The target is a helix-turn-helix transcriptional regulator from Enterobacterales.

Target sequence: MTEHDRSCIMALSQLFPELSPTERRVTIQNSILGQTTQEIAKDSGVDVETIKTHFKRSREKLKCASLQELRGVIMLRILSYNLLPNKSEFGGLIRSK

Starting binder sequence: SNLAEELLELVRVLLKMTKDPEVKELYRKLIEVAEKLAKGEGLEEAEELMEEMEDYVRRNGHKGSKEVFAIGRLKDILQSFYEMVRDAQ

Predicted starting complex, target first:
């Protein structure tokens, strides 16, 4: 994992308070950084089925029925973070769910 | 769907924050269209609204404002939601 990737994961982790630290990393690596489940598994030192399980759990916790819906939700959270005037207001919006 | 809930929650906050009457109207329409899409309806209304949002961005893009950025990104999200509903028909 590159230093750039690590910084991106850290900065974006707050978008997903519903998820575990591992689920956040897998979700960001796949859906934002564009890594395949196979690449994430190799990087993590675990099998692909473990990564798929984390991804499935991430979708379930975010209440998304499809990858298309998940991508939309991710985009909305990025947009909310960028547009809302402070981190406290963003946190309030996410927690209200 | 959670996409609908996330979209509506954000747009309702944005509607309260903006003072631009044209932007307020677009946000009000987006709330109405998103509610219809959540019921599996509103495909034509969504198409019309995306055109209005695109026109706003085209006319105002030189300003580089938060409103131009927000409406552009919300149009992309509306397109995704529209496709999900259309493709489920």
């Amino acid at each position: 994992m590159t230093e750039h990737d690590r910084s991106c994961i850290m900065a974006l982790s707050q978008l997903f308070p519903e998820l575990s630290p591992t689920e956040r990393r897998v979700t960001i690596q796949n859906s934002i950084l564009g890594q395949t489940t196979q690449e994430i598994a190799k990087d993590s030192g675990v099998d692909v089925e473990t990564i798929k399980t984390h991804f499935k759990r991430s979708r379930e916790k975010l209440k998304c029925a499809s990858l298309q819906e998940l991508r939309g939700v991710i985009m909305l959270r990025i947009l909310s973070y960028n547009l809302l005037p402070n981190k406290s207001e963003f946190g309030g919006l996410i927690r209200s769910k | 769907s959670n996409l609908a809930e996330e979209l509506l929650e954000l747009v309702r906050v944005l509607l309260k924050m903006t003072k631009d009457p044209e932007v307020k109207e677009l946000y009000r329409k987006l709330i109405e269209v998103a509610e219809k899409l959540a019921k599996g309806e509103g495909l034509e209304e969504a198409e019309e609204l995306m055109e209005e949002m695109e026109d706003y961005v085209r006319r105002n893009g030189h300003k580089g404002s938060k409103e131009v950025f927000a409406i552009g990104r919300l149009k992309d999200i509306l397109q995704s939601f529209y496709e999900m509903v259309r493709d489920a028909q």

All structures and binding outcomes here are computed predictions, not measurements.

## Mutant 1

Q: What happens when the binder takes E to Q at position 5 and L to R at position 7?

A: Predicted binding is greatly reduced, and the model cannot place the binder reliably. In helix 1, E5 only grazes target K97, whereas L7 rests against target L76. Forcing a charge into that hydrophobic contact is the likelier cause, though neither substitution is tested alone. The starting design remains the reference, the best design so far.

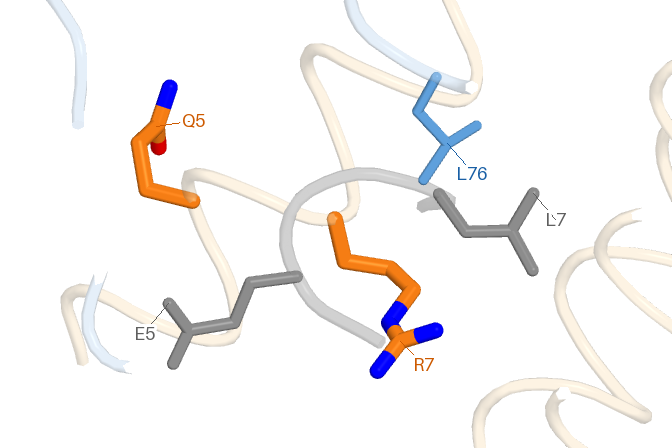
L to R at position 7 and E to Q at position 5, overlaid on the earlier pose, with old side chains gray, new ones orange and target L76 blue. Dashes in these pictures mark polar contacts in a single prediction; the discussion ignores those that don't recur across predictions.

## Mutant 2

Q: What does R to G at position 73, in helix 4, do?

A: Predicted binding is essentially unchanged. Arginine lies against target L79, which glycine hardly reaches, so that contact seems dispensable here. The reference stays.

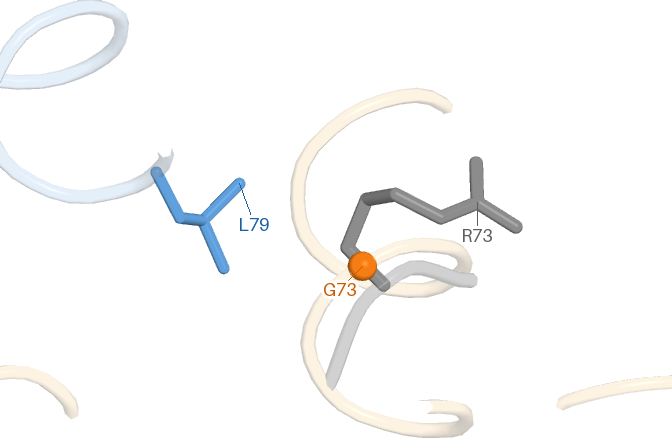
R to G at position 73, beside target L79.

## Mutant 3

Q: How about I to W at position 77, one turn further along?

A: The mutant is far less likely to bind, by the model, which finds no trustworthy arrangement of the complex. I77 fits against target M75 and L76. Tryptophan is also hydrophobic, but its double ring is probably too large for the space. It is discarded.

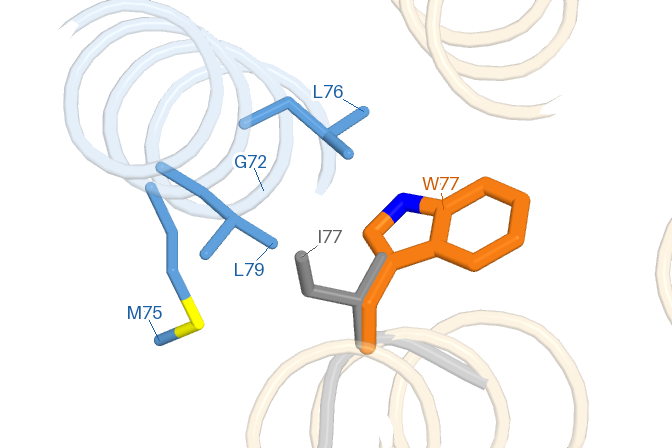
I to W at position 77, overlaid on the earlier pose, with target G72, M75, L76 and L79.

## Mutant 4

Q: What follows from A to K at position 70 with M to W at position 84?

A: Predicted binding is sharply reduced. Both helix 4 positions keep their partners: target L83 for position 70, target Q68 and E69 for position 84. Yet binder L10 loses target L79, and binder L14 loses target L83. The added bulk may displace helix 1, with either substitution responsible. Neither is kept.

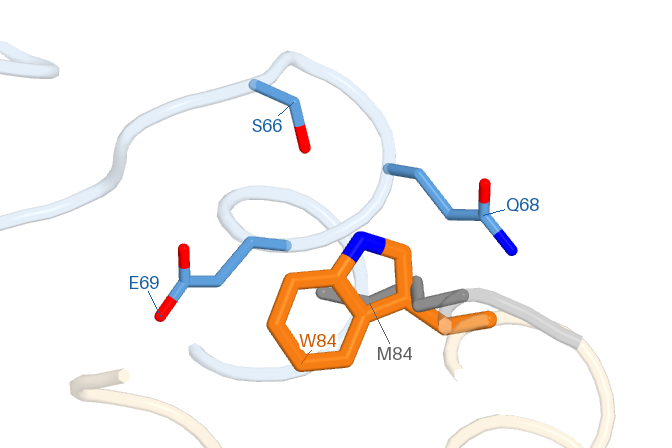
M to W at position 84, near target S66, Q68 and E69.

## Mutant 5

Q: What does D to Y at position 76 do in helix 4?

A: Predicted binding is improved. Neither residue holds a consistent contact with the target in this comparison, so the contacts do not explain the gain. This mutant becomes the reference.

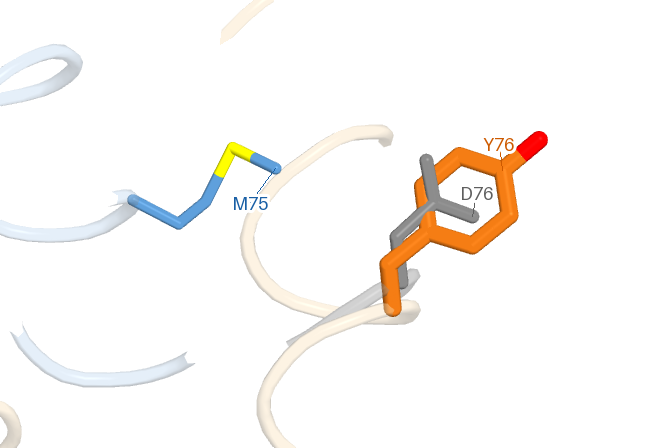
D to Y at position 76, near target M75.

## Mutant 6

Q: With binder Y76 in place, what comes of E to Q at position 6 and R to G at position 73?

A: This mutant is more likely to bind, by the model. Binder E6 forms salt bridges with target R77 and K97 but also sits near the negative charge of target E18. Neutral Q6 gives up both attraction and repulsion and leans on target L76. Binder G73 only brushes target M75 and L79.

Glycine alone made little difference earlier, so the gain may come from glutamine, or from glycine making room for the nearby tyrosine. Both substitutions enter the reference.

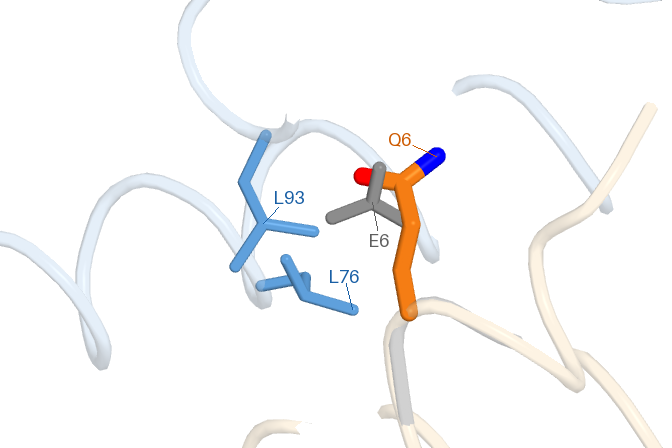
E to Q at position 6, with the old binder overlaid on the new pose, near target L76 and L93.

## Mutant 7

Q: How does L to W at position 14, in helix 1, fare?

A: Predicted binding is greatly reduced. Leucine meets target L83, and tryptophan reaches target L79 as well, but binder L10 and V13 both lose target L84. The larger ring seems to gain its contact at its neighbours' expense. L14 stays.

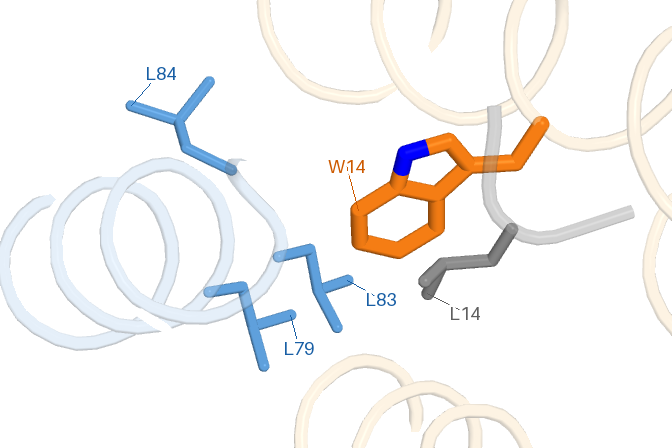
L to W at position 14, with target L79, L83 and L84.

## Mutant 8

Q: What if we now make Y to D at position 76?

A: By the model, binding becomes far less likely. In the current reference, Y76 hydrogen-bonds to the backbone of target S31 and lies against target R71 and M75. Short, charged aspartate only skims M75. This single substitution shows that the tyrosine matters, probably for both its ring and its hydroxyl, and it is retained.

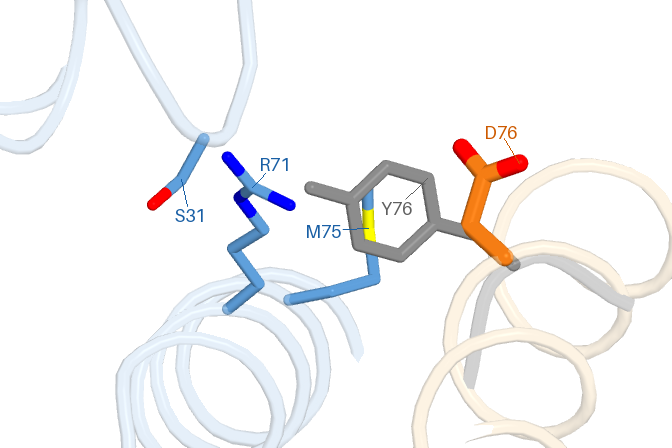
Y to D at position 76, with target S31, R71 and M75.

## Mutant 9

Q: What is the effect of G to N at position 73?

A: Predicted binding is strongly reduced. Asparagine makes the contact with target L79 that glycine nearly lacks, but binder Y76 loses its hold on target S31, R71 and M75. A side chain here may obstruct the tyrosine, which would also fit Y76 lacking steady contacts alongside R73. The reference keeps glycine.

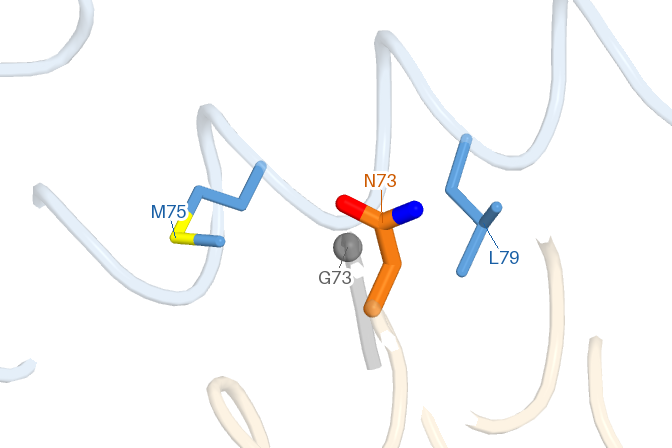
G to N at position 73, beside target M75 and L79.

## Mutant 10

Q: What about A to L at position 70 with M to H at position 84?

A: Predicted binding is about the same. Binder L70 meets target L83 more fully than alanine does, and H84 trades contact with target Q68 for a hydrogen bond to target S66. Meanwhile, helix 1 loses contacts with target L84 and P85. The gains and losses may cancel, and the reference stands.

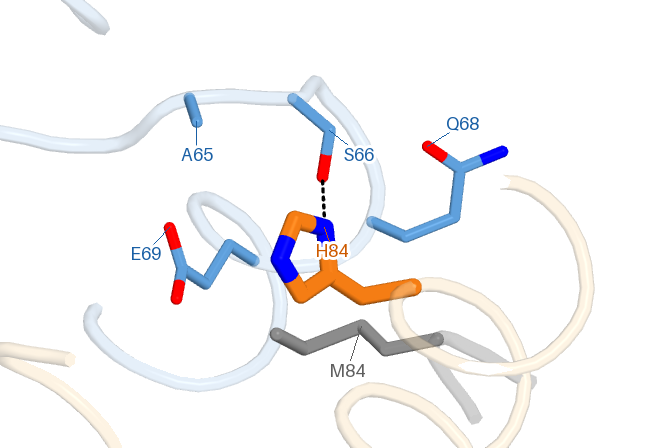
M to H at position 84, with target A65, S66, Q68 and E69.

## Mutant 11

Q: Where do Q to D at position 6 and Y to P at position 76 lead?

A: The mutant is less likely to bind, by the model. Binder D6 still touches target L76 and adds a salt bridge to target K97, but P76 keeps none of the tyrosine's contacts. Proline also tends to disrupt helices, so it plausibly costs more than the salt bridge returns. The pair is dropped.

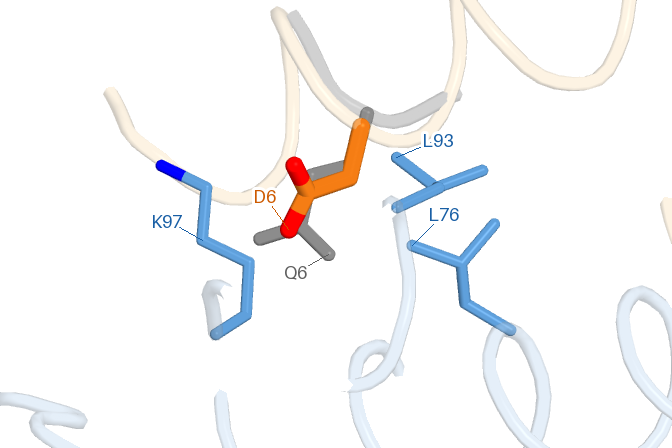
Q to D at position 6, near target L76, L93 and K97.

## Mutant 12

Q: How does L to W at position 14 combine with Y to Q at position 76?

A: Predicted binding is greatly reduced. Binder W14 again reaches target L79 while neighbouring contacts are lost. Binder Q76 keeps target M75 but loses S31 and R71. Because the tryptophan is damaging alone, glutamine's share is uncertain. Neither is carried forward.

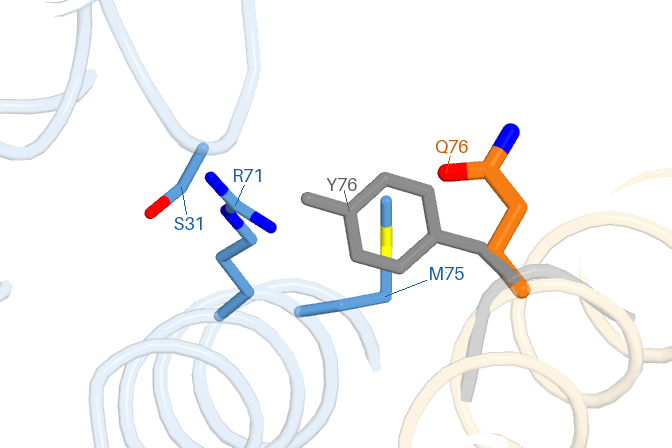
Y to Q at position 76, with target S31, R71 and M75.

## Mutant 13

Q: What happens with V to K at position 13 and I to A at position 77?

A: Predicted binding is improved. Binder K13 touches target L84 as valine does, while A77 keeps target L76 and releases M75. Binder L3 gains contacts with target E69 and L76, including a backbone hydrogen bond to E69, although binder Q6 loses target L76 and binder M84 loses target Q68.

A smaller residue at position 77 may let the helices settle differently, consistent with tryptophan's result there, but neither substitution is isolated. Both join the reference.

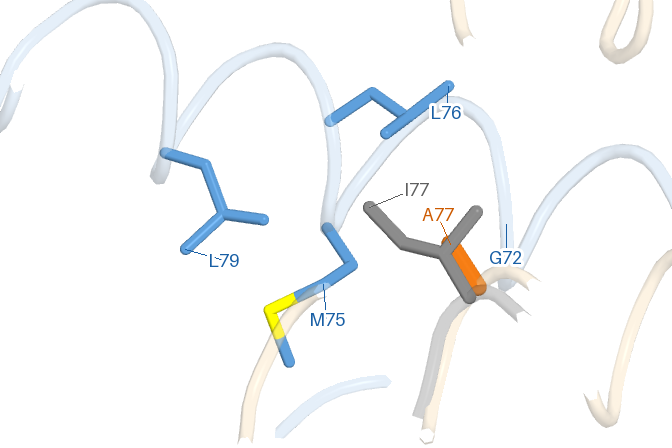
I to A at position 77, with target G72, M75, L76 and L79.

## Mutant 14

Q: What does the charge reversal K to E at position 19 do?

A: It leaves predicted binding practically unchanged. This binder loop position has no lasting contact with the target in either form, which probably explains its tolerance. The reference keeps lysine.

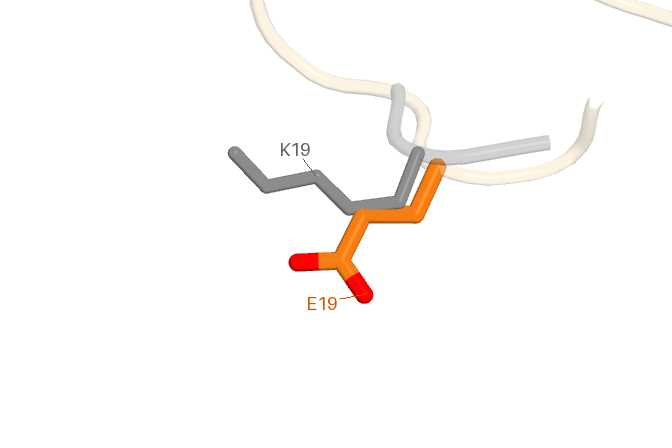
K to E at position 19, with no target residue close enough to show.

## Mutant 15

Q: What results from N to S at position 2 and Y to I at position 76?

A: By the model, this mutant is less likely to bind. In the binder's opening loop, N2 grazes target E69 and V73, whereas S2 makes a backbone hydrogen bond to E69. Binder I76 retains target M75 but loses R71 and the bond to S31, suggesting that hydrophobicity alone cannot replace tyrosine. Both substitutions are set aside.

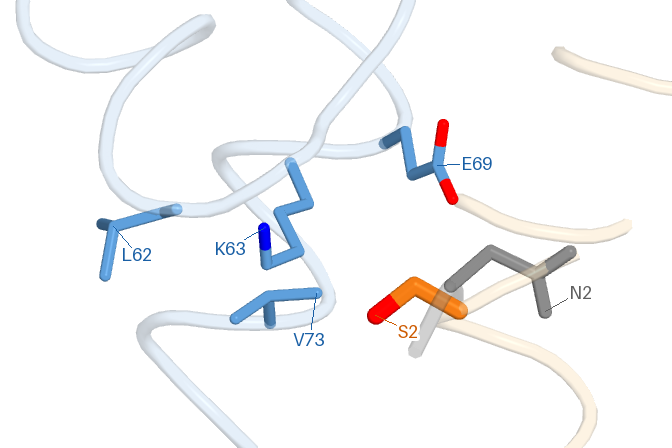
N to S at position 2, near target L62, K63, E69 and V73.

## Mutant 16

Q: How does L to N at position 3, at the start of helix 1, fare?

A: Predicted binding is sharply reduced. Leucine spans target E69, G72, V73 and L76. Asparagine touches and hydrogen-bonds to E69 but leaves the rest, and binder Y76 loses its bond to target S31. A polar amide appears poorly suited to this largely nonpolar patch. L3 stays.

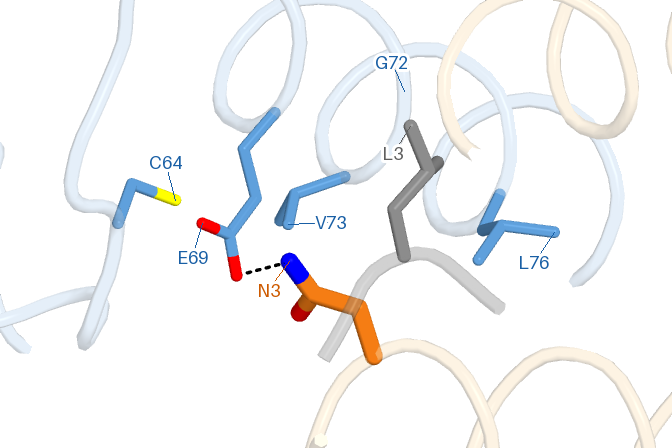
L to N at position 3, with target C64, E69, G72, V73 and L76.

## Mutant 17

Q: What about L to K at position 7?

A: Binding is far less likely, by the model, and no dependable placement emerges. As with arginine earlier, a positive charge replaces the leucine that meets target L76. This time the substitution stands alone, strengthening the inference that the site needs a hydrophobic side chain. The reference is retained.

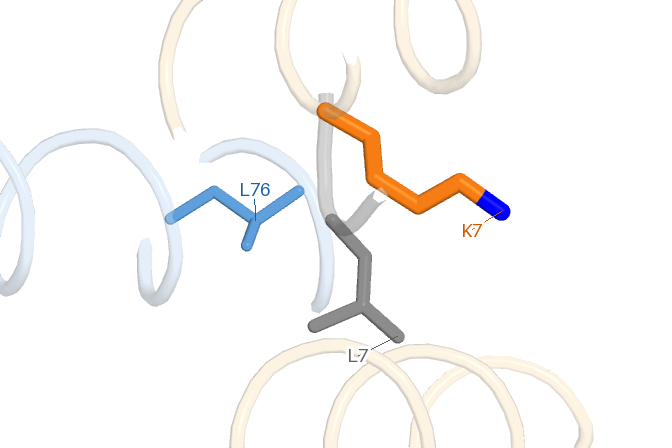
L to K at position 7, overlaid on the earlier pose beside target L76.

## Mutant 18

Q: What comes of Q to F at position 6 with A to R at position 70?

A: Predicted binding is greatly reduced. Binder Q6 touches target V73, while F6 spreads over target L76, R77, L93 and K97. However, binder R70 loosens alanine's contact with target L83, binder F69 loses that residue, and binder L10 and K13 lose target L84. A long, charged residue may disturb this hydrophobic end of the interface, though phenylalanine could contribute too. Neither is adopted.

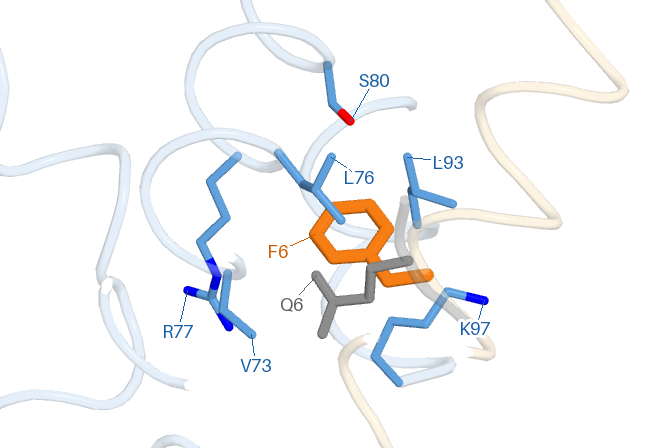
Q to F at position 6, with target V73, L76, R77, S80, L93 and K97.

## What this target wants

The best design is mutant 13, with a confidently modelled interface and predicted binding greatly improved over the start. It carries E to Q at position 6, V to K at position 13, R to G at position 73, D to Y at position 76 and I to A at position 77.

Final binder sequence: SNLAEQLLELVRKLLKMTKDPEVKELYRKLIEVAEKLAKGEGLEEAEELMEEMEDYVRRNGHKGSKEVFAIGGLKYALQSFYEMVRDAQ

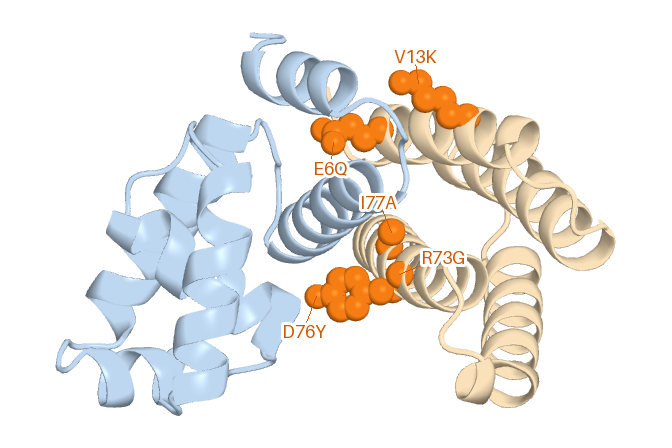
The final complex, with the target pale blue, the binder pale orange and the side chains that differ from the start as orange spheres.

The predictions favor a binder whose helices 1 and 4 cover the target's hydrophobic stretch of V73, M75, L76, L79, L83 and L84. On helix 1, they favor leucine at positions 3, 7 and 14, with L10 and M17 extending the contact. A polar residue at 3, a positive charge at 7 and a bulky ring at 14 each greatly reduce predicted binding.

On helix 4, they favor tyrosine at position 76, which reaches target R71, M75 and the backbone of S31, with small residues nearby: glycine at 73 and alanine at 77. Binder F69 and L74 help cover target L79. Support for binder Q6, K13 and A77 comes only from paired substitutions, as does the caution against long, positive side chains at 70.

Bulk is best avoided where the fit is already close, as with tryptophan at binder position 14 or 77. In these predictions, a new contact is often a poor trade when neighbouring residues lose theirs.